# Engineering a nanobody against a HicA family toxin

The target is an addiction module toxin of the HicA family from Candidatus Lloydbacteria.

Target sequence: MGEGYRRKINNCTPANVLSMFDRLGGFSTKECRRHTKVTHDKTSSATLVPRHSKINRHLLRDIIEDYLVAKLGFDEEEVYKNLKC

Starting nanobody, numbered sequentially along the chain: QVQLQESGGGLVQAGDSLRLSCAASGRTVNFATMGWFRQAPGKEREFVAASSSNTYYADSVKGRFTISRNNAKNTVYLQMNSLKPEDTAVYYCVAHLLDLDREELEPEDFYYWGQGTQVTVSS

Predicted complex (target, then binder):
Amino acid sequence: MGEGYRRKINNCTPANVLSMFDRLGGFSTKECRRHTKVTHDKTSSATLVPRHSKINRHLLRDIIEDYLVAKLGFDEEEVYKNLKC
Amino acid sequence: QVQLQESGGGLVQAGDSLRLSCAASGRTVNFATMGWFRQAPGKEREFVAASSSNTYYADSVKGRFTISRNNAKNTVYLQMNSLKPEDTAVYYCVAHLLDLDREELEPEDFYYWGQGTQVTVSS
Repeated sequence: MGEGYRRKINNCTPANVLSMFDRLGGFSTKECRRHTKVTHDKTSSATLVPRHSKINRHLLRDIIEDYLVAKLGFDEEEVYKNLKC
Repeated sequence: QVQLQESGGGLVQAGDSLRLSCAASGRTVNFATMGWFRQAPGKEREFVAASSSNTYYADSVKGRFTISRNNAKNTVYLQMNSLKPEDTAVYYCVAHLLDLDREELEPEDFYYWGQGTQVTVSS
């Protein structure tokens, strides 16, 4: 939980984040105009990933901590193990 | 941790006005989108209004409700004029870090929600 995984959330691309969702499993994607919509299959809860440019670190922390961990109940360490930037 | 705190709800008569406020606090307060949903008894949550780079309104409230923001206070407001009994609902504040389009303003698109404030409009 230390500063090691904070470095992991800098310089991530949309592809890196979408691959994290693929590795975790249980998500579907749909391309929208400016974002890829990532839907959790069991709950229908979704998040949005920008289609272009590096992912803002605040947005990625939001997705991991507030969406995946807090809302969906994923294990934080397991999420970060699957994030490869 | 993010908190959204609504205020300004109450019991009013048809034709009256109310102004709702929602203040954001916590780790993240620079939201590109803030807005409002509502839920009447026995119904699903429905979109009311959102402020992003554009301003969006549900058809049922256009011309009567106005959304505005004070970014220095991390606060969004909903001015509700000409209230009708059909506006009776719990009103929820929502926020998102991304600048959302109209198609991205569904309940499942948000995971920052306020606790809700009751608005009751009697005839």

All structures and binding outcomes described here are computed predictions, not measurements.

## 1. T28I

The T28I variant ranks worse than the starting design, which remains the current lead. Binder position 28 lies in CDR1, and neither threonine nor the more hydrophobic isoleucine makes a lasting contact with the target. The contacts do not explain the loss.

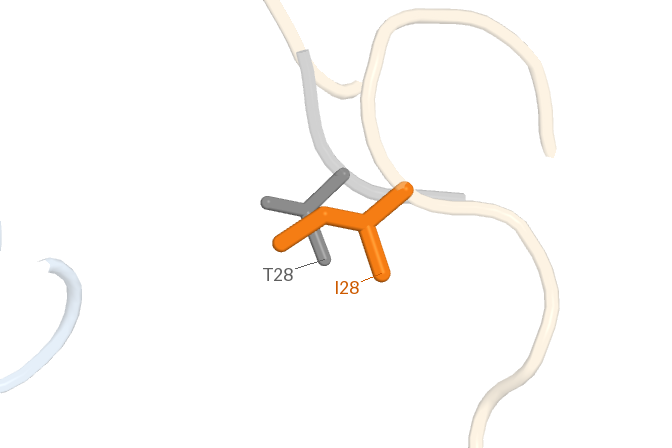
T28I, with the old side chain gray and the new one orange; target residues, blue in close-ups, are too distant to be drawn. These views use one predicted model apiece and draw its polar contacts as dashes; some don't hold up in repeat predictions, and the text doesn't count them.

## 2. R102P

Predicted affinity is higher with R102P, in CDR3, and this variant becomes the current lead. Neither residue steadily touches the target, but contacts shift elsewhere. Binder S53 gains a hydrogen bond to target R34, and binder L97 moves from target D62 to H58. Binder R27 loses its salt bridge to target D66, and binder E108 its backbone hydrogen bond to target A46. Proline restricts the backbone, so it may stabilize a useful loop shape.

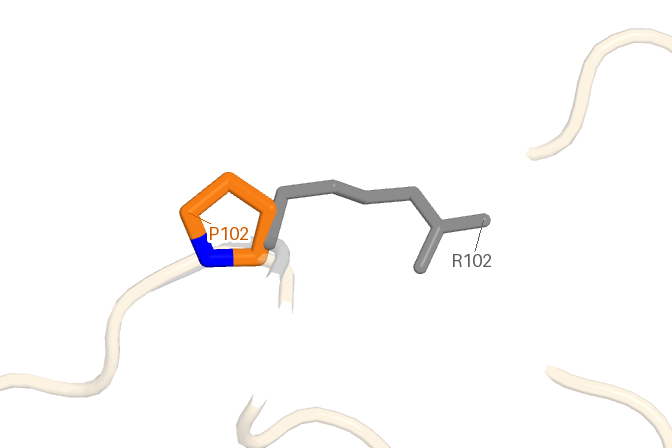
R102P, with no target residue near enough to show.

## 3. R27M

R27M, in CDR1, ranks far worse than the current lead. The arginine rests against target H58, whereas methionine finds no steady partner, and the binder's hydrogen bonds to target R34 and T47 from S53 and Y111 disappear. A positive charge probably suits this position because the target's acidic D62 and D66 lie nearby.

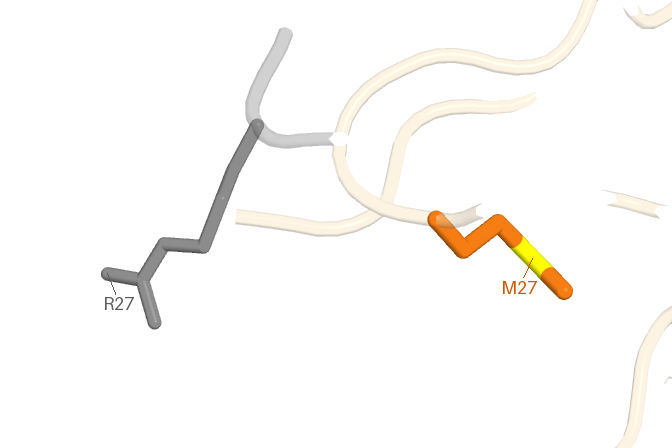
R27M, with the old binder laid onto the new pose and no target residue in range.

## 4. L98Y

The CDR3 change L98Y is expected to reduce affinity sharply. Leucine sits against a largely nonpolar patch formed by target H35, L48, P50 and L59. Tyrosine keeps these partners, reaches target V49 and hydrogen-bonds to the backbone of target L48. Added contacts need not mean a better fit: the bulky ring may suit this patch less well than a compact aliphatic side chain.

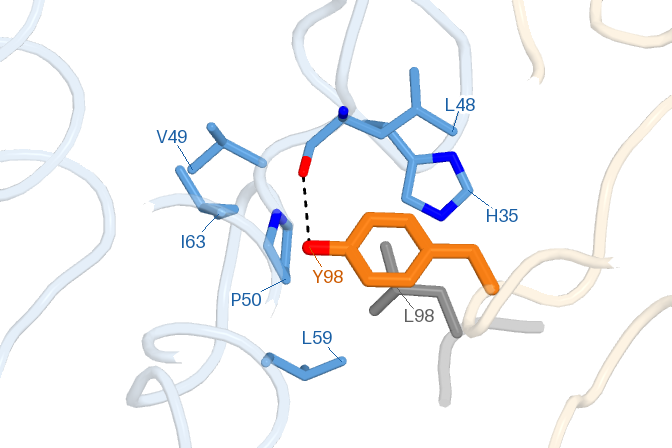
L98Y beside target H35, L48, V49, P50, L59 and I63.

## 5. Y111D

With Y111D, also in CDR3, predicted affinity is much lower. Tyrosine lies against target D62, D66 and Y67 and hydrogen-bonds to target T47, while aspartate only grazes T47. The change removes a broad packing surface and brings a negative charge toward an acidic helix, and both effects plausibly contribute.

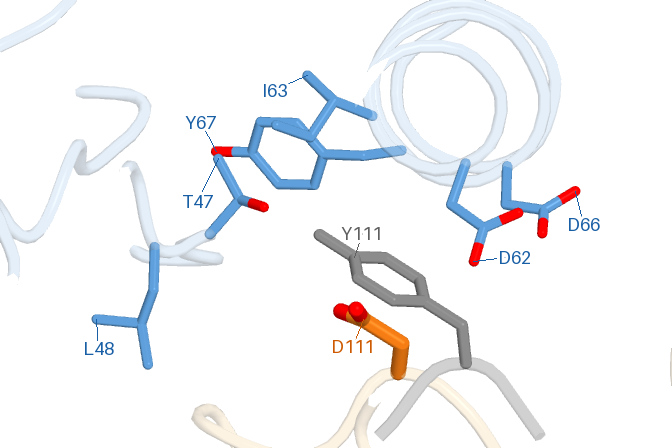
Y111D with target T47, L48, D62, I63, D66 and Y67.

## 6. S53Q

S53Q ranks about level with the current lead and is not kept. At this CDR2 position, serine and glutamine each hydrogen-bond to target R34. The longer polar side chain appears to do the same job with no added benefit.

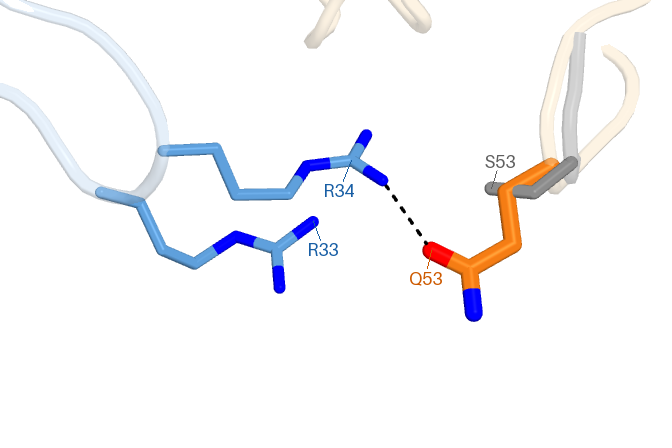
S53Q near target R33 and R34.

## 7. D101P

The D101P variant ranks far worse. Aspartate at this CDR3 position forms a salt bridge with target R34, whereas proline merely brushes target R33 and H35. Salt bridges return elsewhere, from binder R27 to target D66 and from binder D109 to target K37, but apparently cannot make up for the lost pairing with the target's basic loop.

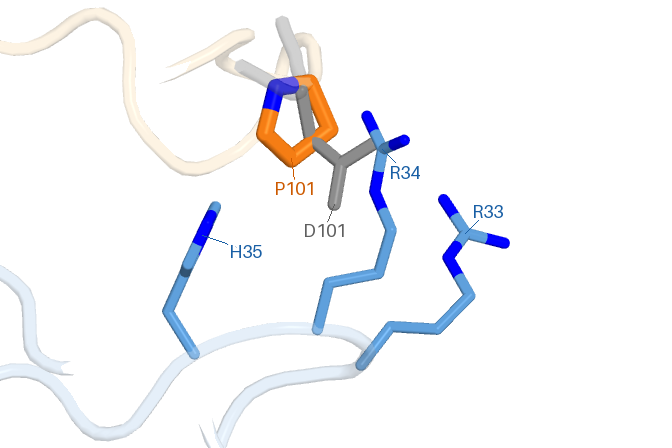
D101P facing target R33, R34 and H35.

## 8. V29S

V29S is expected to enhance affinity and joins R102P in the current lead. Neither valine nor serine at this CDR1 position holds a contact with the target, so the effect is probably indirect. Nearby, binder R27 gains a salt bridge with target D62. Binder H96 settles against target L48, and binder L97 returns from target H58 to D62, while binder S53 and Y111 lose their hydrogen bonds. A smaller, polar residue may let CDR1 place its arginine more favorably.

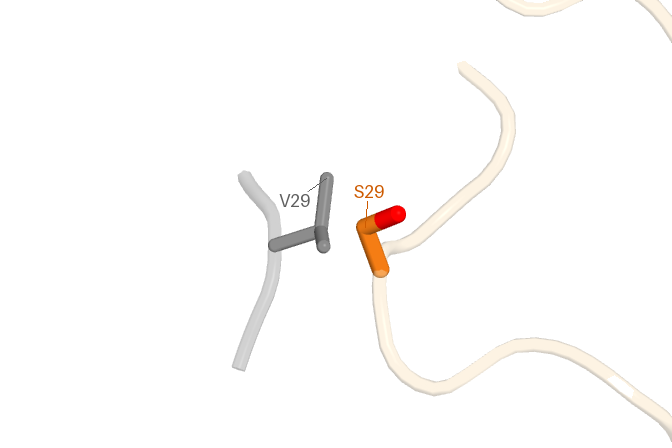
V29S, with no target residue close enough to draw.

## 9. A32S

Predicted affinity is essentially unchanged by A32S, so the current lead keeps alanine. The change adds a hydroxyl group in CDR1, at a position where neither side chain steadily engages the target.

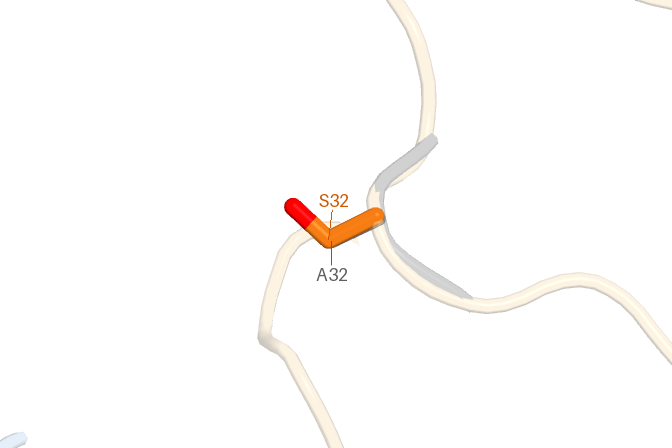
A32S, with the target too distant to appear.

## 10. L98P

L98P ranks far worse than the current lead. The variant cannot be placed reliably on the target, so its contacts are unknown. Proline probably cannot reproduce leucine's reach across target H35, L48, P50 and L59, and it may also distort the CDR3 backbone.

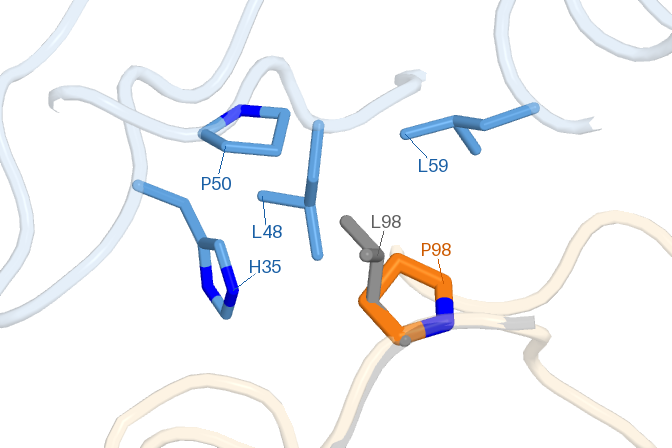
L98P laid onto the earlier design's pose, with target H35, L48, P50 and L59.

## 11. E104K

The CDR3 charge reversal E104K is expected to reduce affinity greatly. Glutamate lies along target C32, H35 and L48 and hydrogen-bonds to H35. With lysine, no dependable binding arrangement emerges. Repulsion is a reasonable inference, since this stretch of the target carries the positively charged R33, R34 and K37.

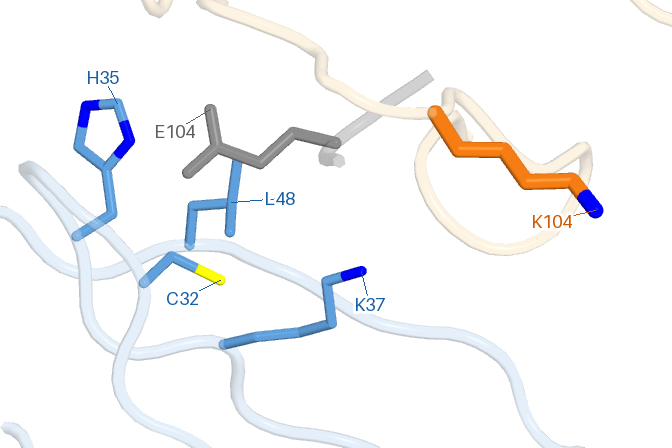
E104K superimposed on the earlier design's pose, with target C32, H35, K37 and L48.

## 12. D101P

Tried on the current lead, which now carries V29S, D101P again gives much lower predicted affinity. Here aspartate forms salt bridges with target R33 and R34, while proline scarcely reaches R34. Binder D99 and E103 also lose hydrogen bonds to the same target loop, suggesting that the disruption spreads along CDR3.

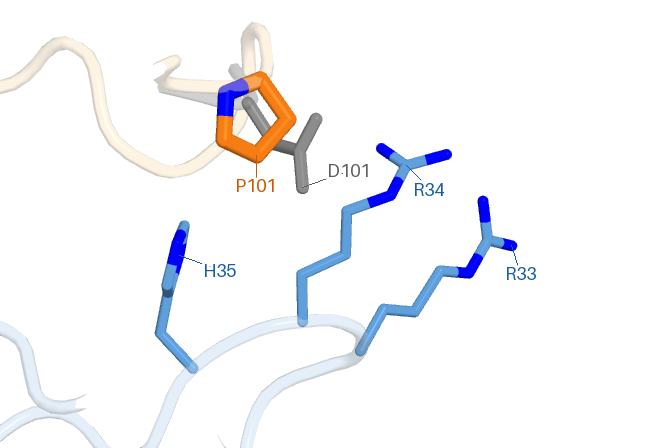
D101P alongside target R33, R34 and H35.

## 13. L98N

The L98N variant ranks far worse. Asparagine still touches target H35 and adds a hydrogen bond to the backbone of target L48, but gives up leucine's packing against target L48, P50 and L59. Because the two side chains are similar in size, this points to a need for hydrophobicity. The tyrosine and proline variants suggest that shape matters too.

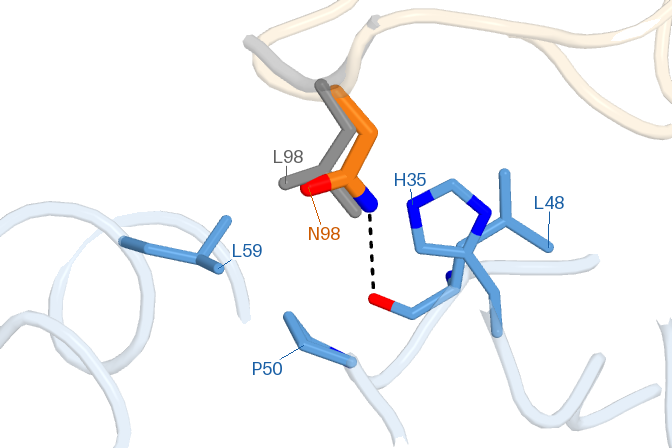
L98N among target H35, L48, P50 and L59.

## 14. D109V

D109V, in CDR3, ranks better and is carried forward with R102P and V29S. Aspartate forms a salt bridge with target K37, whereas valine makes only glancing contact with target K37 and A46. Binder E106 takes over the salt bridge, although binder H96 and E103 lose contacts. The handover may explain why the aspartate is dispensable, but it does not clearly account for the gain.

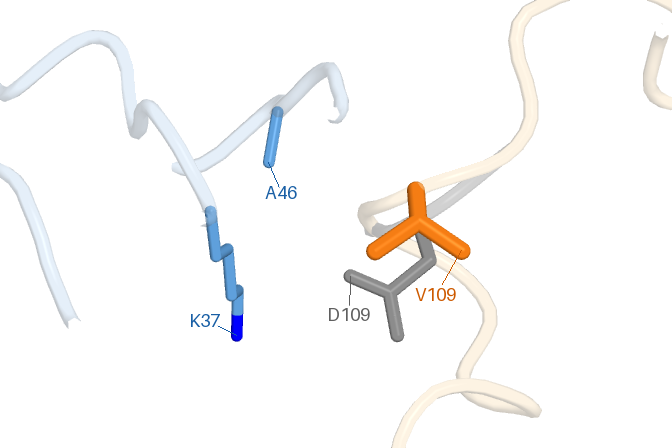
D109V next to target K37 and A46.

## 15. D101Y

Predicted affinity is lower with D101Y. Tyrosine lies against target R33 and R34 but cannot replace aspartate's salt bridges to them. Binder D99 also loses its salt bridge and backbone hydrogen bond to target R34, although binder E103 pairs with target R33. Since tyrosine and proline both fall short, the missing negative charge is a likely common cause.

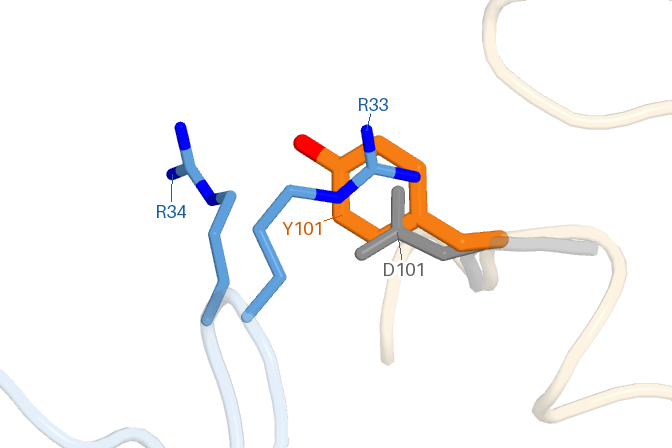
D101Y with target R33 and R34.

## 16. E104D

E104D ranks worse than the current lead. Aspartate preserves the charge, the hydrogen bond to target H35 and the contact with target L48, but loses glutamate's packing against target C32 and H35. It is one methylene group shorter, so this position seems to depend on reach as well as charge.

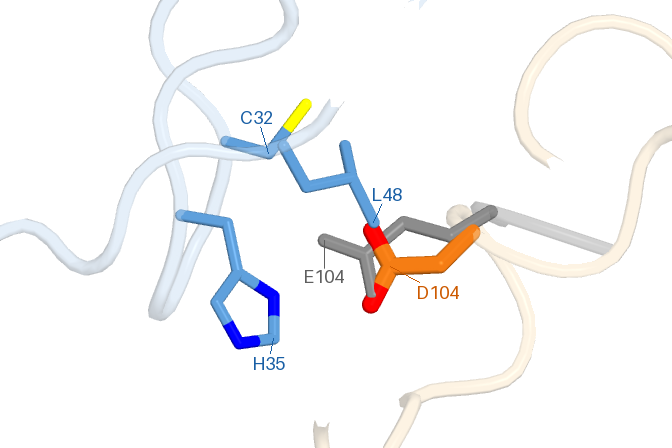
E104D beside target C32, H35 and L48.

## 17. A32S

Repeated with D109V in place, A32S ranks about the same as the current lead and is not adopted. Neither alanine nor serine maintains contact with the target. Binder H96 gains packing against target L48, and binder Y111 against target T47, without a clear predicted benefit.

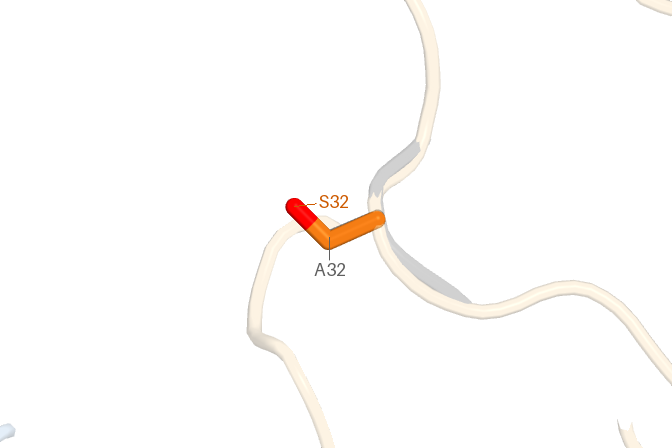
A32S, with no target residue within drawing distance.

## The final design

The best design overall is V29S+R102P+D109V. It ranks far better than the starting nanobody, and its interface is predicted with confidence.

Final sequence: QVQLQESGGGLVQAGDSLRLSCAASGRTSNFATMGWFRQAPGKEREFVAASSSNTYYADSVKGRFTISRNNAKNTVYLQMNSLKPEDTAVYYCVAHLLDLDPEELEPEVFYYWGQGTQVTVSS

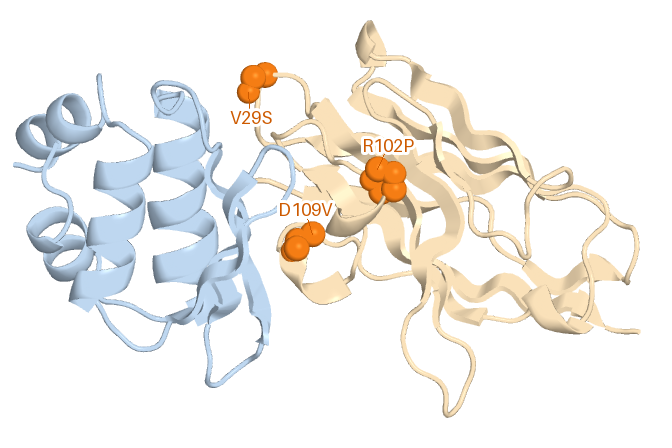
The whole final complex, with the target pale blue, the binder pale orange and the side chains that differ from the start as orange spheres.

## What this target wants from a binder

The predictions favor an interface carried mainly by CDR3. Binder position 98 needs a compact hydrophobic side chain against target H35, L48, P50 and L59, and leucine far outranks every replacement tried. Beside it, binder L97 covers target L59 and D62.

Acidic residues are favored opposite the target's basic stretch. Binder D99 pairs with target R34, binder D101 with target R33 and R34, and binder E106 with target K37. Binder position 104 does best with the length and charge of glutamate, lying along target H35.

On the target's acidic helix, the predictions favor aromatic packing, hydrogen bond donors and a positive charge. Binder Y111 rests on target D66 and Y67, binder Y112 hydrogen-bonds to target D62 and D66, and binder R27 pairs with target D62.

The binder changes to avoid are a bulky, polar or proline residue at 98, loss of charge at 27 or 101, a shorter or positive side chain at 104, and aspartate at 111. The predicted gains come from serine at 29, proline at 102 and valine at 109, which have little or no target contact themselves. Such peripheral positions are worth exploring while the main contacts are preserved, though T28I shows that they too can lower predicted affinity.